User: The target is a carboxypeptidase-like regulatory domain-containing protein from Polyangium, and the binder is a nanobody.
Target sequence: MGKIRAAMVSLALVSIAPRAEAQDASLAGYVREAPSLRAVPAMTVRLLAPPGARQPEMLTLTNVQGQFRFSSLSPGSYMLEVLQGTHVVSREIVEVSGEATKDVIVRRVP
Starting nanobody, the first parent: QVQLVESGGGLVQAGGSLRLSCAASGSLGSNYVRGWYRQAPGKQRELVAAITSDGIIAYADSVKGRFTLSRDNAKNTVYLQMNSLKPEDTAVYYCNVLRGTHYWGQGTQVTVSS

Here is the predicted structure of the unmutated complex.
Amino acid sequence: MGKIRAAMVSLALVSIAPRAEAQDASLAGYVREAPSLRAVPAMTVRLLAPPGARQPEMLTLTNVQGQFRFSSLSPGSYMLEVLQGTHVVSREIVEVSGEATKDVIVRRVP
Amino acid sequence: QVQLVESGGGLVQAGGSLRLSCAASGSLGSNYVRGWYRQAPGKQRELVAAITSDGIIAYADSVKGRFTLSRDNAKNTVYLQMNSLKPEDTAVYYCNVLRGTHYWGQGTQVTVSS
């Protein structure tokens, strides 16, 4: 929770404008299936944060275009998993800084 | 530890409706996916519908337009409204919460006769 920035840093009573820059990164992408490369909707996408993070796990679903998005991330190395039911069908390390993108190709299980 | 209790299954004729409920007994926190899976005899368990903690909902293609997932946060419960039921919808329906690991209910049988 750092504070303030700019010219009156010492006097600016530390009201509460903590910056959100430490959590302003994002990760988005598409999930497609091999070999057709068709979009895969309704897949669970899990993002596992680096050790020590306050929010160690984030979860979303792919939309009809196979898109997923995580926002308000701290920069770092994350584990990105795509799940079909209870099966993890893709697991990859993703470096997140700024607005990162990652497309995932999965092979669905029967 | 989260415990899940399903209710609302049964026998219904094709074209009919059923509403399943799944109450959770335990804190789900602010990051989860919960919803419904189903498993027909001899088949793999498949996703039917799911909702994220922040309200994103997805449906399997086979149920879109016929099934509606909803949530009542005050009762810690999700509902699956199943309309226009078909014999192909016959399965054991399981509620699920993913939060670190998967938590499962015991399952409720839905049987759709032709």
All the structures and binding effects we discuss are model predictions, so experiments could show something different. First mutation: T to A at position 52, in CDR2. Is the interaction with the target likely to be reinforced by it?

Expert: Yes, likely reinforced, and by a large margin. Positions here count straight along the chain. T52 sits against T60 and L61 on a strand of the target, and A52 keeps both contacts. Nearby, the binder's D54 gains a hydrogen bond to the target's T60. A plausible reason is that a small, nonpolar side chain suits the space beside L61 better than one carrying a hydroxyl. A52 stays in the parent.

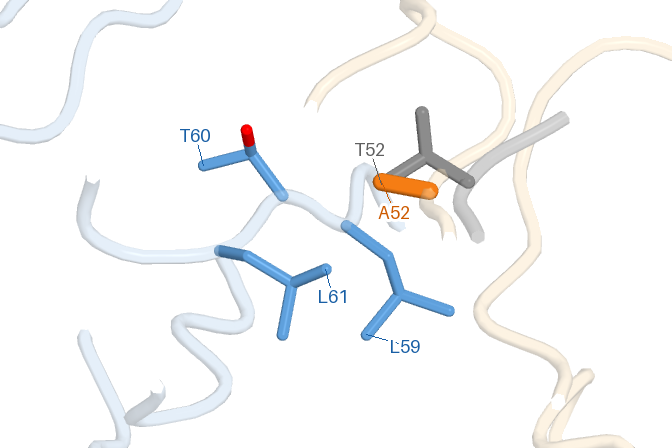
T to A at position 52, with the old side chain in gray, the new one in orange and the target's L59, T60 and L61 in blue. The close-ups each come from a single predicted structure, whose polar contacts are dashed; the text counts only contacts that most of the models share.

User: On that parent, take Y to L at position 32, in CDR1. Does this mutation favour binding or disfavour it?

Expert: It disfavours it, strongly, by the model's estimate. That is more than the contacts explain: Y32 only grazes the target's L59, and so does L32. Elsewhere, the binder's Y37 loses its contact with the target's T86, while V33 picks up L59. Leucine is greasy but lacks tyrosine's aromatic ring and hydroxyl, and the loss may lie there. Y32 stays.

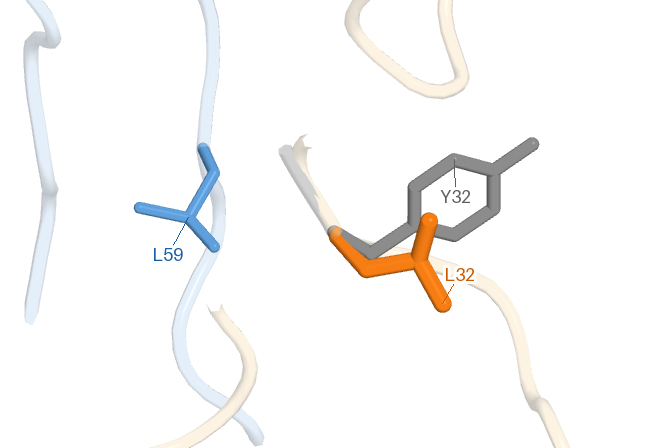
Y to L at position 32, drawn with the target's L59.

User: Now CDR3: L to W at position 98. Does the binder attach to the target better than before?

Expert: No, it is predicted to attach much less well. In the parent, L98 rests against the target's L59. With W98 the model no longer settles on a reliable placement for the nanobody, so there are no new contacts to read. Tryptophan is also nonpolar but far bulkier, so size is the likely problem. The parent keeps L98.

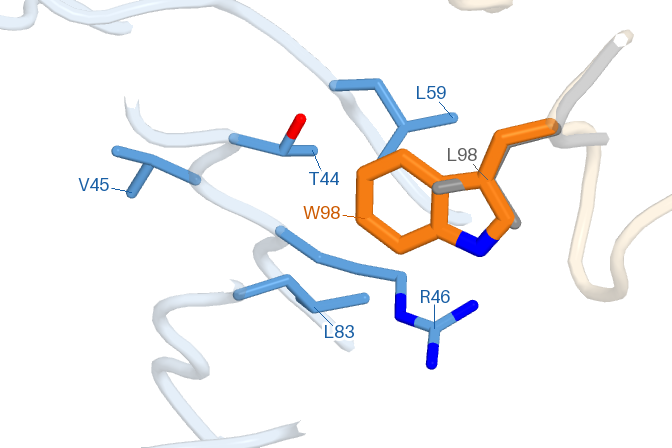
L to W at position 98, laid onto the parent's pose beside the target's T44, V45, R46, L59 and L83.

User: So if I introduce two mutations together, N to H at position 31 in CDR1 and G to R at position 100 in CDR3, does binding go down?

Expert: No, it is expected to hold steady. N31 lies against the target's E57 and M58; H31 keeps both and adds P56. At position 100 the backbone does the work: G100 hydrogen-bonds to the target's R46 and E57 through its backbone, and R100 keeps only the E57 bond. A contact gained and a bond lost may roughly cancel. With no predicted gain, neither mutation is carried forward.

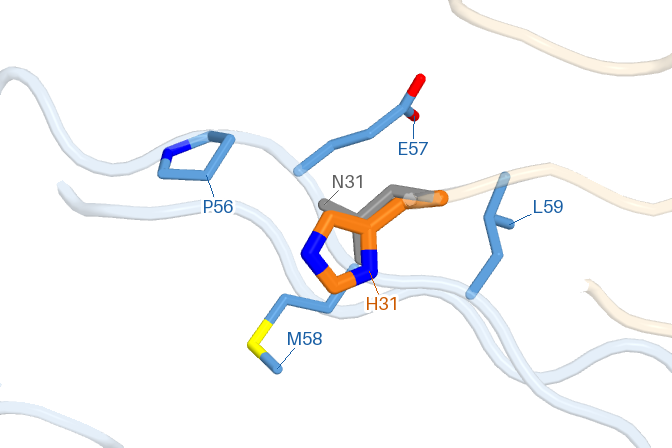
N to H at position 31, with the target's P56, E57, M58 and L59.

User: Next, a variant with four mutations: V to L at position 33 in CDR1, then A to V at 52, I to L at 56 and Y to W at 59, all in CDR2. If it were made, would it lose grip on the target?

Expert: Yes, its grip would loosen badly, according to the model, which finds no dependable pose for it. In the parent, V33, A52 and I56 all press on the target's L61, A52 also meets T60, and Y59 lightly touches A42. Three of the four replacements are bulkier and I to L merely changes shape, so crowding is a fair guess, but no single mutation can be blamed. The parent is unchanged.

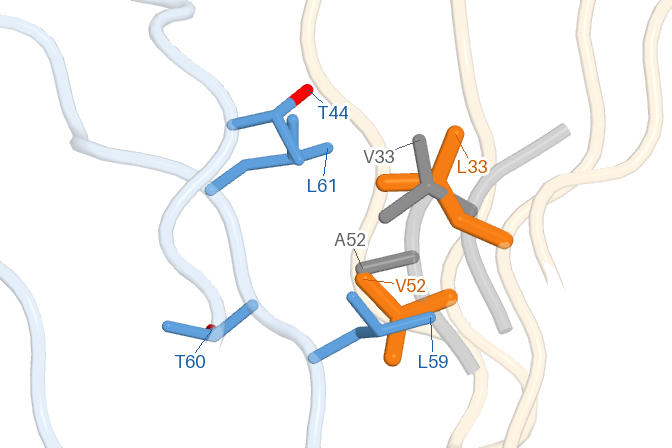
V to L at position 33 and A to V at position 52, near the target's T44, L59, T60 and L61.

User: Try I to Q at position 56 in CDR2 with H to F at position 102 in CDR3. Predict the consequence for target engagement.

Expert: Probably stronger engagement, a clear gain. Q56 still lies against the target's L61, as I56 did. H102 touches T86 alone, whereas F102 reaches both L83 and T86. The binder's N31 also gains a side-chain hydrogen bond to the backbone of the target's E57. A nonpolar aromatic ring should suit L83 better than histidine does, though the two mutations aren't separated here. Both join the parent.

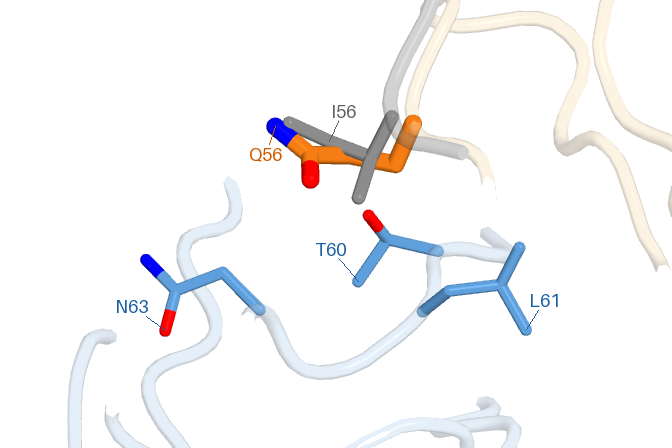
I to Q at position 56, with the target's T60, L61 and N63.

User: With that parent, is the interaction likely to be reinforced by N to D at position 31?

Expert: No, it is likely undermined. On contacts alone D31 looks good: it still touches the target's E57 and M58, and its side chain hydrogen-bonds to Q55 and to the backbone of L59, in place of N31's bond to the backbone of E57. What changes is charge. D31 is negative and sits beside E57, also negative, so repulsion may outweigh the new bonds. N31 stays.

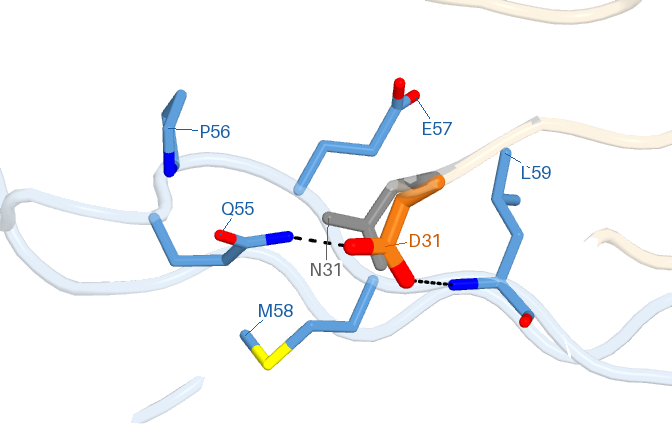
N to D at position 31, with the target's Q55, P56, E57, M58 and L59.

User: Then the opposite charge at the same place: N to K at position 31. Does it favour binding or disfavour it?

Expert: The prediction is that it disfavours it. A positive lysine might be expected to pair with the target's E57, but the modelled K31 touches only Q55. N31's hydrogen bond to the backbone of E57 is gone, along with its contacts to E57 and M58, and those losses probably account for the drop. The parent still has N31.

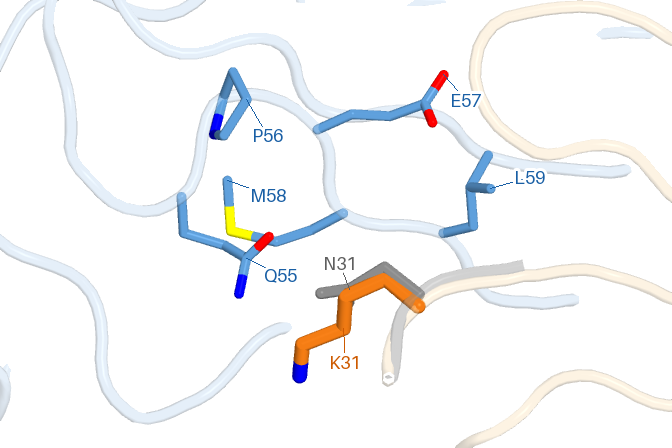
N to K at position 31, with the target's Q55, P56, E57, M58 and L59.

User: Here is a set of four: N to H at position 31, V to I at 33 and R to M at 34, all in CDR1, plus G to R at 100 in CDR3. After these, does the binder attach to the target better than before?

Expert: Yes, it is predicted to attach better. H31 hydrogen-bonds to the target's Q55 and still covers E57 and M58. V33 touches L59 only, while I33 spans T44, L59 and L61, as a slightly larger nonpolar side chain might. Position 34 has no steady target contact before or after, and R100 keeps the backbone bond to E57 but not the one to R46. H31 with R100 made no difference on an earlier parent, which points towards I33 or M34 without proving it. All four mutations enter the parent.

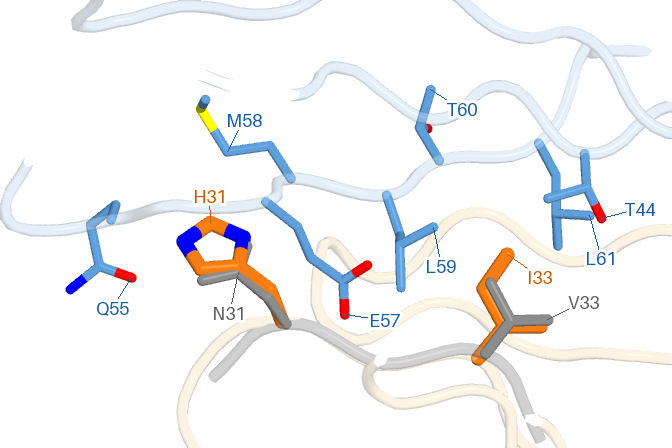
N to H at position 31 and V to I at position 33, among the target's T44, Q55, E57, M58, L59, T60 and L61.

User: So if I introduce H to Q at position 31 and L to Q at position 98, does binding go down?

Expert: Yes, it drops sharply in the model's view. Q31 still touches the target's E57 and M58, and trades the bond to Q55 for one to the backbone of L59. Q98 leaves L59 and rests on T44 instead. Putting a polar side chain where leucine met leucine is the likelier cost, though the two mutations came together. The parent keeps H31 and L98.

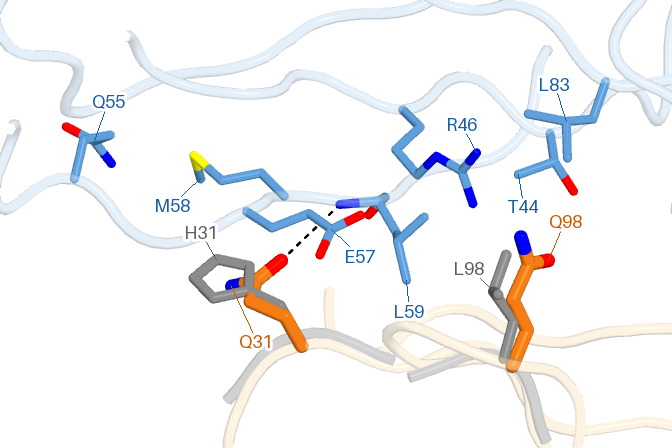
H to Q at position 31 and L to Q at position 98, with the target's T44, R46, Q55, E57, M58, L59 and L83.

User: Consider I to G at position 51 and Y to R at 59 in CDR2, with L to R at 98 and R to A at 100 in CDR3. Would this variant lose grip on the target?

Expert: Yes, its grip would loosen greatly, the model suggests, and the binding pose becomes unreliable. The parent's I51 and Y59 make only slight contact, with the target's L61 and A42 respectively. L98 sits on L59, and the backbone of R100 bonds to E57. A charged arginine is a poor match for L59, which makes L98R a suspect, but the four can't be told apart. None is kept.

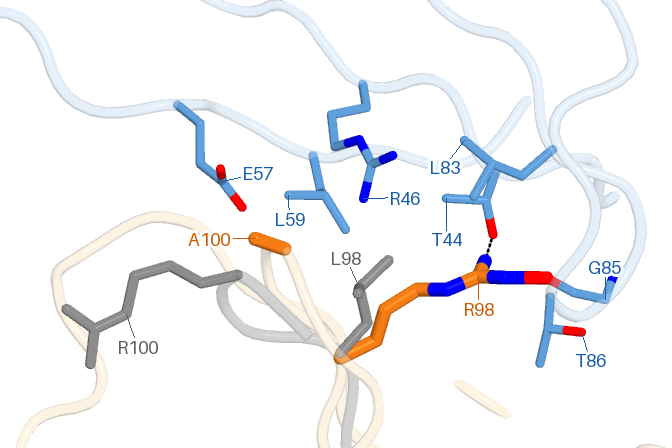
L to R at position 98 and R to A at position 100, near the target's T44, R46, E57, L59, L83, G85 and T86.

User: Another four: Y to H at position 32, A to N at 52, L to V at 98 and F to G at 102. Predict the consequence for target engagement.

Expert: Probably much weaker engagement, again without a trustworthy pose. The mutations touch several contact points at once: Y32 and L98 at the target's L59, A52 at T60 and L61, and F102 at L83 and T86. Glycine has no side chain to cover L83, and asparagine is larger and more polar than alanine. Either could matter, but the shares are unknown. The parent stands.

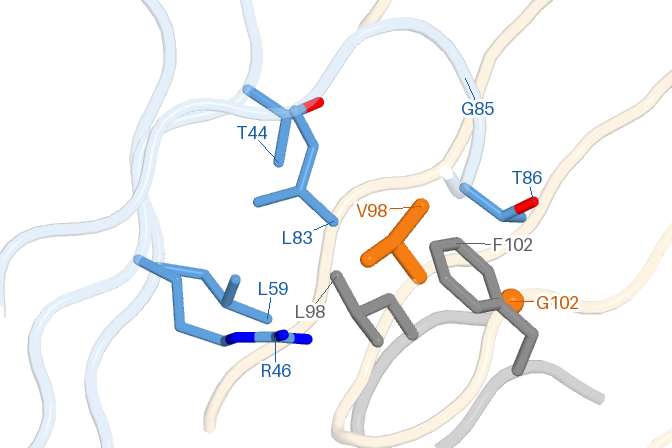
L to V at position 98 and F to G at position 102, with the target's T44, R46, L59, L83, G85 and T86.

User: What about D to K at position 54 in CDR2 together with F to Y at position 102? Is the interaction likely to be reinforced?

Expert: No, it is likely undermined. D54 hydrogen-bonds to the target's T60, and K54 has no lasting contact with the target. F102 touches L83 and T86, while Y102 holds only T86. Tyrosine's added hydroxyl may sit poorly near L83, but either loss could explain the result. D54 and F102 remain.

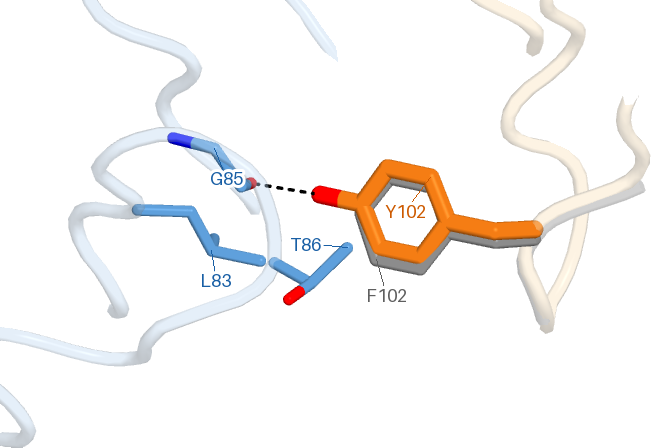
F to Y at position 102, with the target's L83, G85 and T86.

User: Does changing A to T at position 52 and Q to N at position 56 favour binding or disfavour it?

Expert: It disfavours it, by a large predicted margin. T52 touches T60 and L61 of the target just as A52 does, but D54's hydrogen bond to T60 disappears. N56, a shorter side chain, grazes T60 and L61 and no longer reaches N63. This fits the gain first seen when threonine gave way to alanine, though N56 may contribute. A52 and Q56 stay.

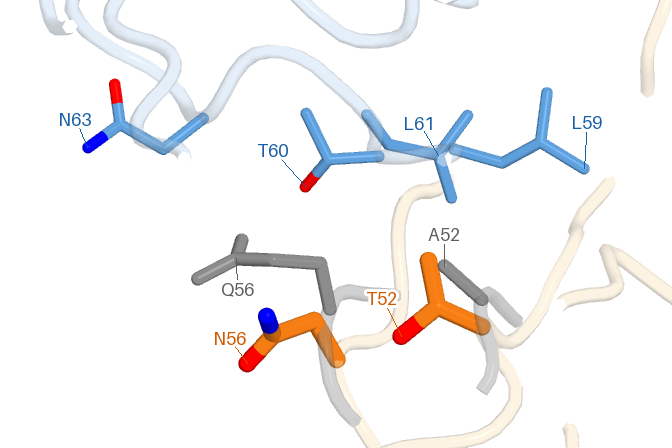
A to T at position 52 and Q to N at position 56, with the target's L59, T60, L61 and N63.

User: In CDR3, take L to M at position 98 and R to K at position 100. Does the binder attach better than before?

Expert: No, the model expects it to attach less well, and the contacts don't say why. M98 touches T44, R46, L59 and L83 of the target, where L98 touches only L59. The backbone of K100 bonds to both R46 and E57, where R100's bonds to E57 alone. More contacts, then, don't guarantee stronger predicted binding. The parent is unchanged.

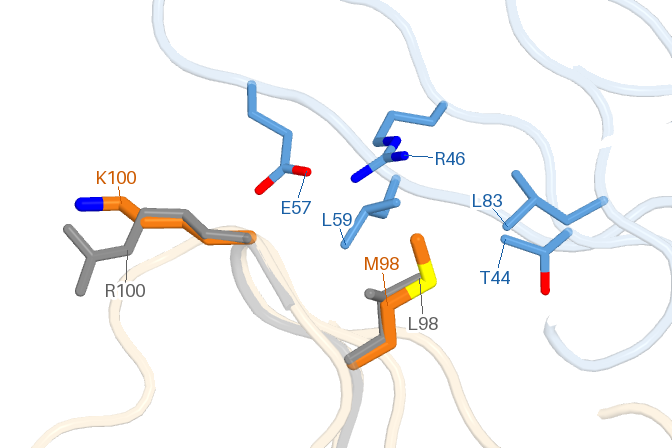
L to M at position 98 and R to K at position 100, with the target's T44, R46, E57, L59 and L83.

User: So if I introduce A to D at position 52 and nothing else, does binding go down?

Expert: Yes, a steep drop is predicted. D52 still touches T60 and L61 of the target and even adds hydrogen bonds to T60 and to the backbone of L61, while D54 loses its own bond to T60. The likely cost is a charged group held against the greasy L61. A52 stays.

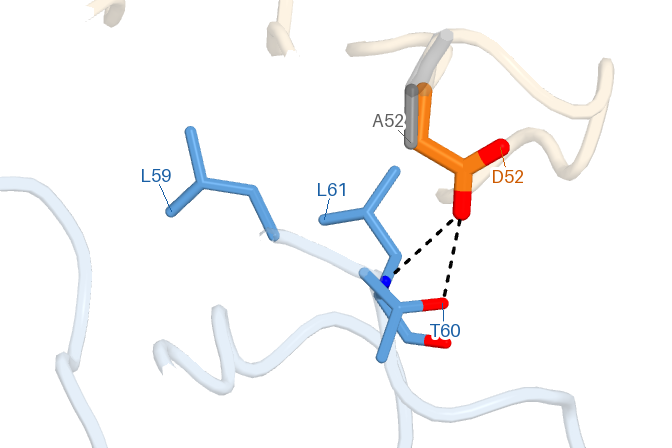
A to D at position 52, with the target's L59, T60 and L61.

User: And Y to F at position 59 with F to L at position 102: would that variant lose grip on the target?

Expert: Yes, its grip would loosen considerably, by prediction. F59 grazes the target's A42 just as Y59 does. L102 keeps T86 but loses L83, and the binder's W104 lets go of T86. Leucine is nonpolar but lacks the broad ring of phenylalanine, so position 102 is the likelier source, though the pair isn't separated. Neither mutation is kept.

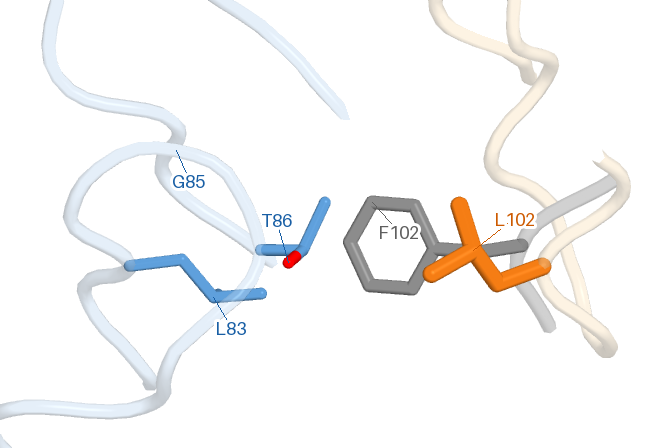
F to L at position 102, with the target's L83, G85 and T86.

User: Where does that leave the best design?

Expert: It is the parent as it now stands, with H31, I33, M34, A52, Q56, R100 and F102, and its predicted binding is far stronger than the starting nanobody's.
Final sequence: QVQLVESGGGLVQAGGSLRLSCAASGSLGSHYIMGWYRQAPGKQRELVAAIASDGQIAYADSVKGRFTLSRDNAKNTVYLQMNSLKPEDTAVYYCNVLRRTFYWGQGTQVTVSS

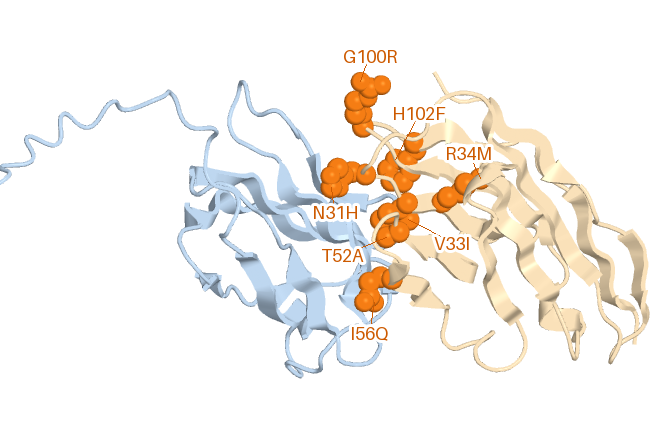
The whole final complex, with the target in pale blue, the binder in pale orange and the side chains that differ from the start as orange spheres.

User: What does this target want from a binder?

Expert: The predictions favor a snug, mostly nonpolar surface against the target's L59 and L61, with an aromatic contact at L83 and T86.

Position 52 needs to be small and nonpolar. Alanine beats threonine and aspartate in direct comparisons, and valine and asparagine fail in company. Position 98 wants leucine: tryptophan fails alone, and Q, R, V and M all fare worse alongside other mutations. Position 102 favors phenylalanine over Y, L or G, though always with other changes present. Isoleucine at 33 looks suitable, but arrived in a group.

Around the edge, position 31 does well with neutral N or H, while D and K each weaken predicted binding. D54 is worth keeping for its bond to T60, and Y32 for reasons the contacts don't show. Position 100 contributes through its backbone bond to E57, so its side chain seems less critical; both G and R serve.

What to avoid is bulk or charge at 52, polar or oversized side chains at 98, and judging a mutation by its contact count alone.